# Fitting a nanobody to a DUF4440 protein

How does a binder cover greasy side chains without stranding the charged and polar groups between them? That is the problem posed by this site on a DUF4440 domain-containing protein from Halioglobus sp., where aromatic rings and valines lie among serines, acids and bases. Every structure and outcome here was computed, and none was measured in an assay.

Target sequence: MDQSHHKVLESQERELVSPDSRKNRSRIAELLADNFEEYGSSGKVFRKSDVLASLGSSVNYSLTDFSFRDIAKGITLVKYRSQTEGQVALRSSIWVQSEGNWRLLHHQATVVPHAT

Starting nanobody: EVQLLESGGGLVQAGDSLRLSCAASGRTSSLNTMGWFRQAPGKEREFVAAIRLRSGSTYYADSVKGRFTISRDNAKNTVYLQMNSLKPEDTAIYYCAATDGRDVLELLSPRGYDYWGQGTQVTVSS

Computed backbone of the complex, before any changes:
């Protein structure tokens, strides 16, 4: 069972939102595919440059309920729940492996209404 | 359509305070968040602060945390940025922004906002 990459991907999802990790622009840039896109919960499309432009700030997220589905060799769907200050979102990510490194290709966030 | 009107910018000395205001008008009932960005010459527009209009939750850029306070007056559809202990590095055009967006990480990027004011200059001399 080759599930060691699931722990790596969970760690990388946490890096992308962690205040300490977000101070390292070069590392965050390595985690994102050059053609990365995010479909945000507001219907906006965010690109790699938008993520990098946000790095002078952070938000305390609690990330829980991770699940993984290996779609193909080097392509993994990651799903999880995020919570901050009473807002909950369900999130999905497509990670792709190239030359031994996993890079985030796509992210989508869906805000849960009435998060109680 | 939403219109945003900033006021309160000016020239001050290091250590001084300023208070910026942003009044929203038009179809404001759908707005969930208002915030402030700034742009110094030769730099990208960067996040300063945001406030959720219903809950009052606030978010700050690392560089201003502890010195700046964002607040709201819902009756006037106005948000304020109280800027204390100003530094020359705070010199920029300050823009008010607004959105119906809800995801907090999206609020840290200019891409997360739908409406923008014209900007007000803040200049901090040493």

Numbering runs sequentially along each chain, and residues are the nanobody's unless marked as the target's. Each mutant was built on and compared with the baseline, the best design up to that point.

## 1. D103E, L108F and Y113W

All three changes fell in CDR3. D103 formed a salt bridge with target R91 but sat near the like-charged target E38. L108 lay against the target's S57, S58 and V59, and Y113 grazed target K44.

One would expect this mutant to bind more tightly than the starting design, and it became the baseline. E103 kept the bridge, escaped the repulsion and hydrogen-bonded to target Y61, with a backbone bond to target S41. F108 also reached target S54, while W113 stayed marginal. The longer acid and larger ring may both have helped.

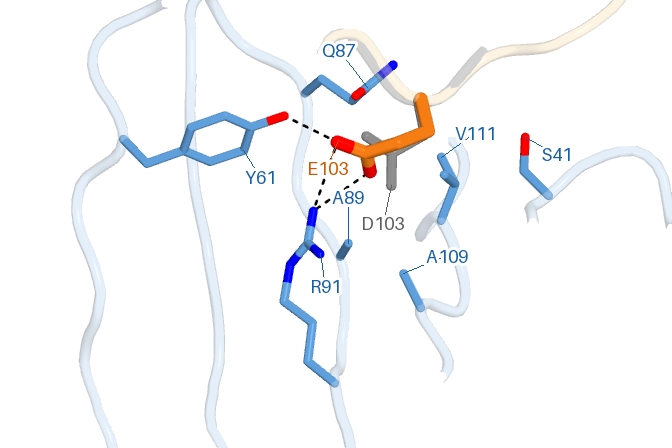
D103E near target S41, Y61 and R91, with the old side chain gray, the new one orange and target residues blue. Throughout, dashed lines are the polar contacts of just the one model drawn; the text counts only contacts that most of the models share.

## 2. E106N and G112V

In CDR3, E106 rested on the target's G40 and F46 and hydrogen-bonded to its S41 backbone, close to its E38. G112 only brushed the target's K44 and F46.

The computed result was far weaker binding. The nanobody shifted: N106 bonded to target E38 and V112 met target F46, but framework residues F47 and D62 lost the target's S57 and G56. Relieving a repulsion apparently could not pay for that displacement.

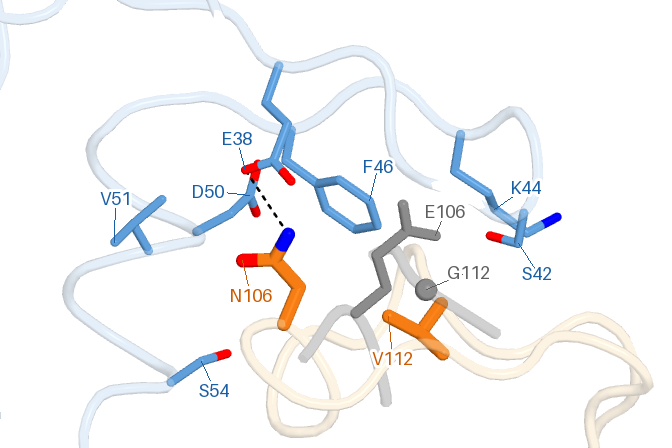
E106N and G112V near target E38, K44, F46 and S54.

## 3. E106S, F108I and R111E

E106 bonded to target S41, and F108 covered the target loop around S58. R111, also in CDR3, leaned on target F46 and formed a salt bridge with target D50.

These changes were predicted to be highly detrimental to binding. No reliable pose emerged, so any explanation is tentative, but an acid facing target D50 would invite repulsion, and the smaller side chains could leave gaps.

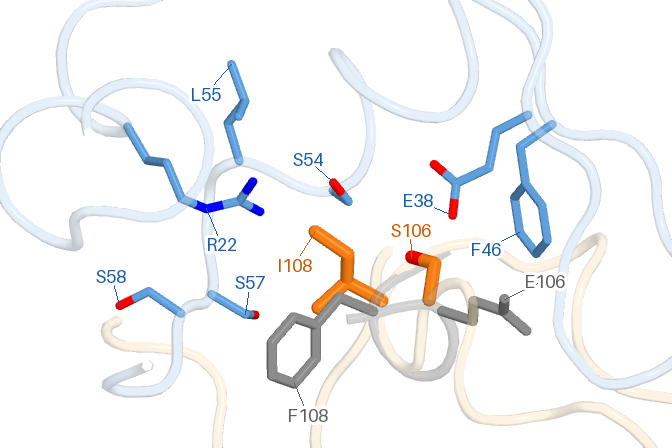
E106S and F108I overlaid on the baseline pose, near target E38, F46 and S57.

## 4. F108D, S109Q and G112W

F108 lay on the target's S54, S57, S58 and V59. Its neighbour S109 skimmed the target's F46, D50 and S54, and G112 sat lightly by target F46.

One would expect this mutant to bind much more weakly, and it could not be placed with confidence. Burying a charge where a ring had been is costly, and tryptophan may not have fitted in glycine's space.

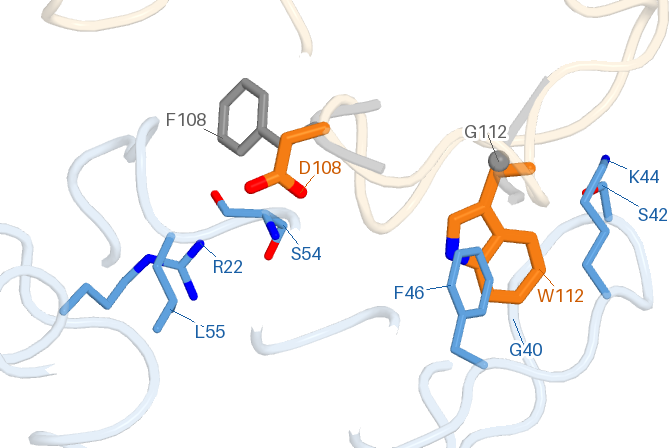
F108D and G112W overlaid on the baseline pose, near target K44, F46 and S54.

## 5. R111Y and D114E

Both CDR3 residues made salt bridges, R111 with target D50 and D114 with target K44.

The calculation gave far weaker binding. Y111 spread across the target's K44, V45, F46 and D50, and E114 still touched target K44, but both bridges vanished. In CDR2, Y59 also let go of target E85. The added packing seemingly did not replace those polar contacts.

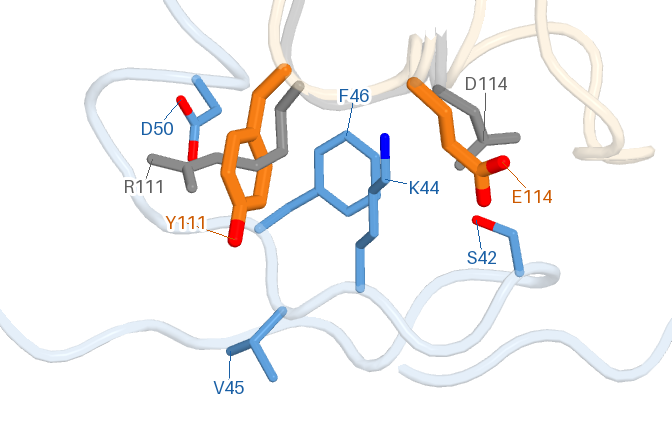
R111Y and D114E near target K44, F46 and D50.

## 6. R102Q and R111A

R102 in CDR3 made a backbone hydrogen bond to target Q87 and lay against target V111. The nanobody's R111 engaged the target's F46 and D50.

The pair was predicted to be roughly neutral for binding and was not kept. Q102 preserved the old contacts, while A111, now joined by S109, touched target F46. The lost bridge to target D50 therefore looked dispensable, at least in this pairing.

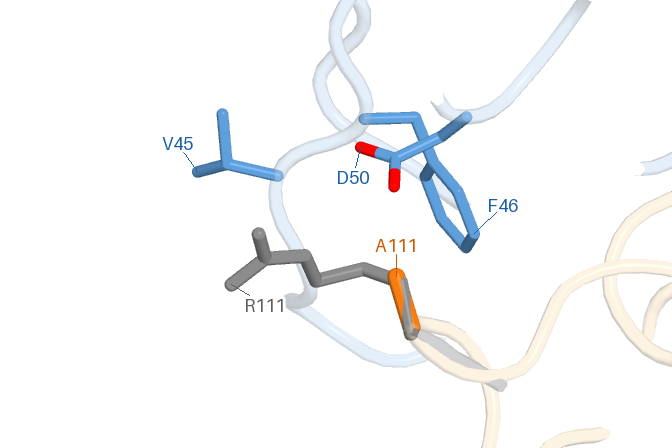
R111A near target V45, F46 and D50.

## 7. G101H and F108L

G101 in CDR3 hardly reached target S42, while F108 covered target S54 and the adjoining loop.

One would expect weaker binding than the baseline's. H101 pressed on target S42 and L108 kept the ring's partners, but contacts elsewhere went: F47 with target S57, R102 with target Q87 and V104 with target T84. Either histidine's bulk or the missing phenyl ring could have unsettled the fit.

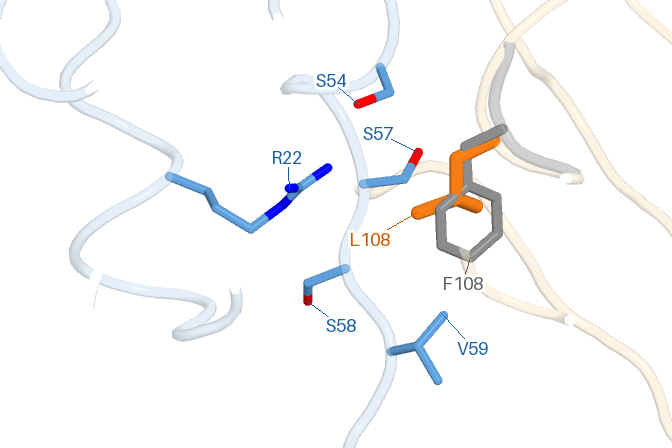
F108L near target S54, S57, S58 and V59.

## 8. L105W and R111G

L105 in CDR3 nestled against target Y61 and made a backbone hydrogen bond to it. R111 spanned the target's F46 and D50.

Computed binding fell. W105 additionally reached the target's V17 and R22, but G111 gave up both bridge and packing. Since alanine had been tolerated there, lost contact with target F46, glycine's flexibility or tryptophan's bulk seemed likelier causes than lost charge.

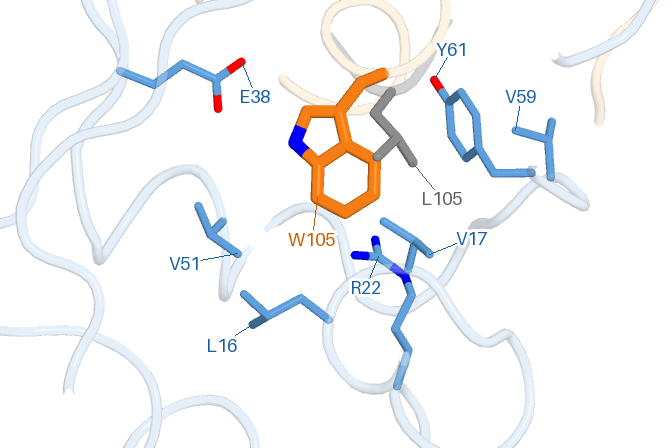
L105W near target V17, R22 and Y61.

## 9. Y59R, L105Q and G112T

Y59 lay against target E85 and hydrogen-bonded to it, L105 sat on target Y61, and G112 grazed the target's K44 and F46.

This set was predicted to harm binding severely, and it yielded no trustworthy pose to explain why. Losing leucine's hydrophobic surface, removing the tyrosine and crowding position 112 were all plausible causes.

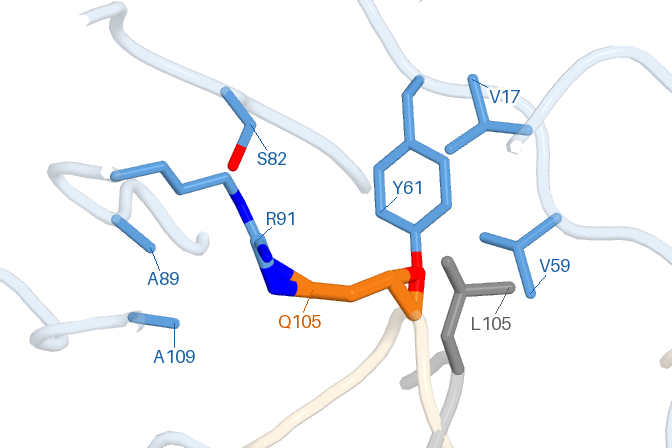
L105Q near target V59, Y61 and R91.

## 10. R52V, R102Y and E103D

R52 in CDR2 just reached target Q87. R102 contacted the target's Q87 and V111, and E103 linked the target's S41, Y61 and R91.

One would expect this mutant to bind less tightly. V52 found no steady partner, Y102 lost target V111, and D103 lost the backbone bond to target S41. Y59 also left target E85. Several small losses may have added up.

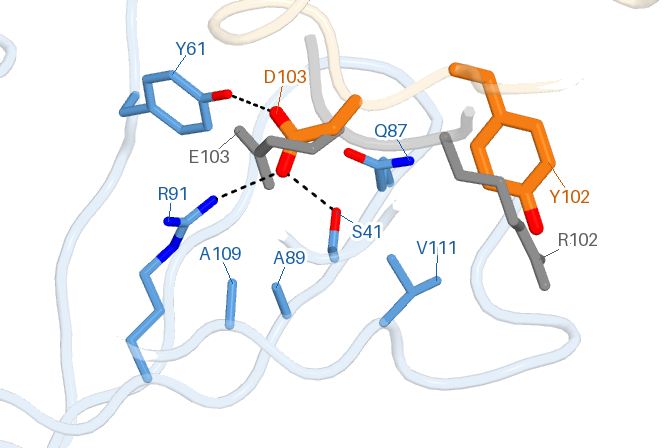
E103D and R102Y near target S41, Y61, R91 and V111.

## 11. F108Y and G112L

F108 rested on the target's serine-rich stretch, and G112 made only glancing contact with the target's K44 and F46.

Modelled binding dropped steeply. Y108 lost target S58, while L112 pressed against the target's K44, F46 and D50. Meanwhile L105 lost its backbone bond to target Y61, and E106 left target G40. The new contacts probably came at the price of CDR3's seating.

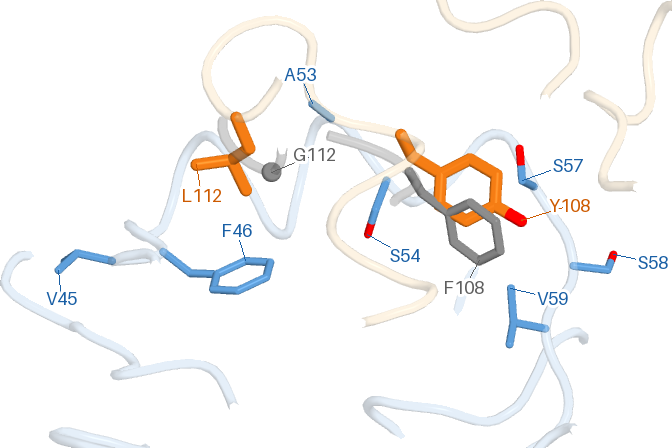
F108Y and G112L near target F46, S54, S57 and V59.

## 12. S57N and G101A

Both residues sat at the fringe of contact, the nanobody's S57 in CDR2 by target E85 and G101 by target S42.

The pair was predicted to benefit binding and became the new baseline. N57 hydrogen-bonded to target E85, A101 brushed the target's S41 and S42, and E106 settled against target S41. Asparagine's longer reach likely suited the acid, and alanine may have stiffened CDR3, though neither was tested alone.

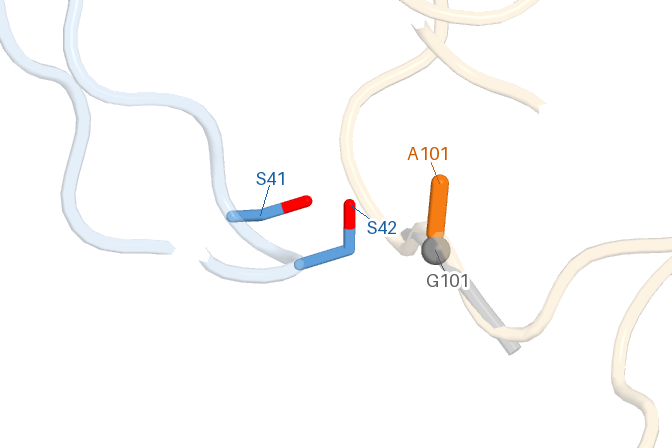
G101A near target S41 and S42.

## 13. Y59F, D100P and L105E

Y59 touched target V59 and bonded to target E85. D100 in CDR3 skimmed target S42, and L105 lay on target Y61.

One would expect a looser hold than the new baseline's. F59 kept its packing but, lacking a hydroxyl, lost the hydrogen bond, and P100 made no lasting contact. E105 bridged to target R91 but approached target E38 and no longer packed against target Y61, which may have been a poor trade.

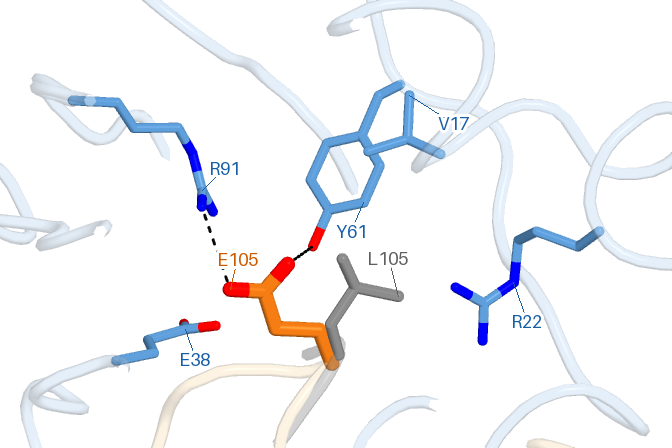
L105E near target E38, Y61 and R91.

## 14. R102Y, V104T and G112H

R102 made backbone bonds to the target's S41 and Q87. V104 in CDR3 sat against the target's V59 and T84, and G112 brushed target F46.

The computation showed much weaker binding. Y102 kept arginine's contacts, T104 traded target T84 for bonds to target Q87, and H112 met target F46 as R111 lost it. Crowding at 112 was again a suspect, alongside added polarity at 104.

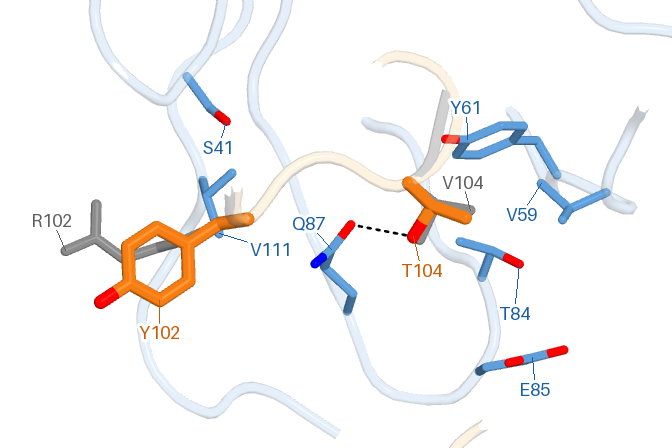
V104T and R102Y near target V59, T84 and Q87.

## 15. R102L, E103D and L105Y

R102 lay on target V111, E103 joined the target's S41, Y61 and R91, and L105 rested on target Y61.

These changes were predicted to be about neutral for binding, so the baseline stood. L102 kept the backbone bonds, and Y105 added the target's V17, R22, S58 and V59. However, D103 sat near target E38, and Y59 lost its bond to target E85. Gains and losses plausibly cancelled.

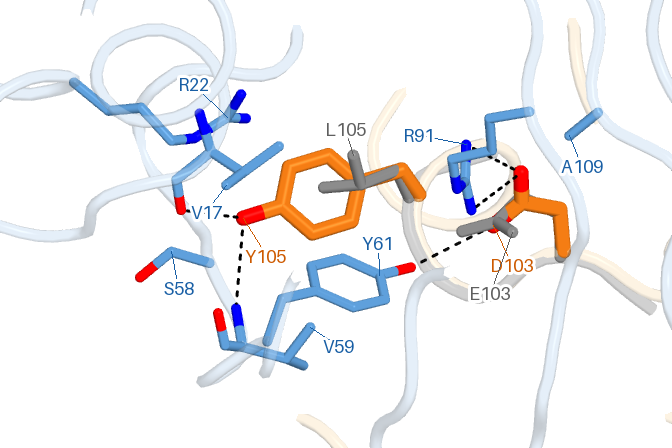
E103D and L105Y near target V17, R22, Y61 and R91.

## 16. N57L and G112N

N57 hydrogen-bonded to target E85, while G112 scarcely touched the target's K44 and F46.

One would expect this mutant to bind far more weakly. L57 still touched target E85, but neither it nor Y59 bonded there. N112 gained a bond to target S42 and leaned on target F46, while F47 and V104 each lost packing. An unsatisfied acid and a displaced loop could both have contributed.

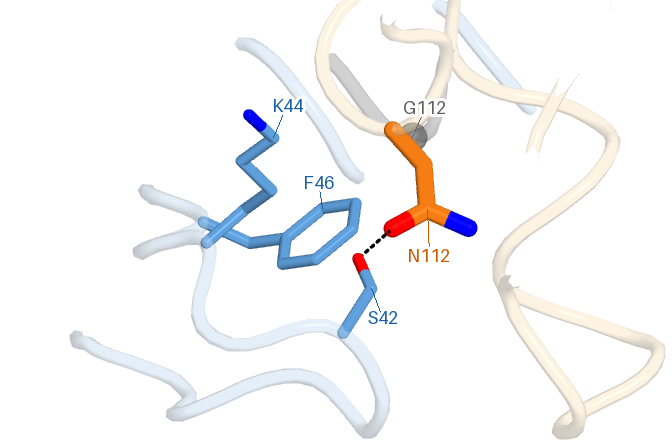
G112N near target S42, K44 and F46.

## What this target wants

The best design was mutant 12, carrying S57N, G101A, D103E, L108F and Y113W. It was predicted to bind far better than the start, with a confidently modelled interface.

Final sequence: EVQLLESGGGLVQAGDSLRLSCAASGRTSSLNTMGWFRQAPGKEREFVAAIRLRSGNTYYADSVKGRFTISRDNAKNTVYLQMNSLKPEDTAIYYCAATDAREVLELFSPRGWDYWGQGTQVTVSS

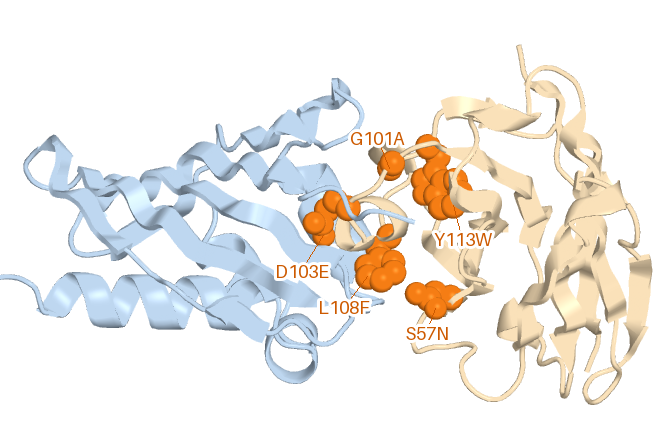
The final complex, with the target pale blue, the nanobody pale orange and side chains that differ from the start as orange spheres.

The predictions favor an interface carried by CDR3: glutamate at 103 for the target's R91 and Y61, glutamate at 106 for target S41, hydrophobic or aromatic packing from 104 and 105, and phenylalanine at 108 against the target's serine-rich loop. In CDR2, they favor hydrogen-bond donors at 57 and 59 facing target E85. Position 102 bonds through its backbone and appears more forgiving, and 111 tolerated alanine.

They disfavor acids at 105, 108 and 111, and above all any replacement of G112. Every mutant lacking that glycine had far weaker predicted binding, although each carried other changes too. Here, extra contacts appear worthwhile only if the rest of the loop stays seated.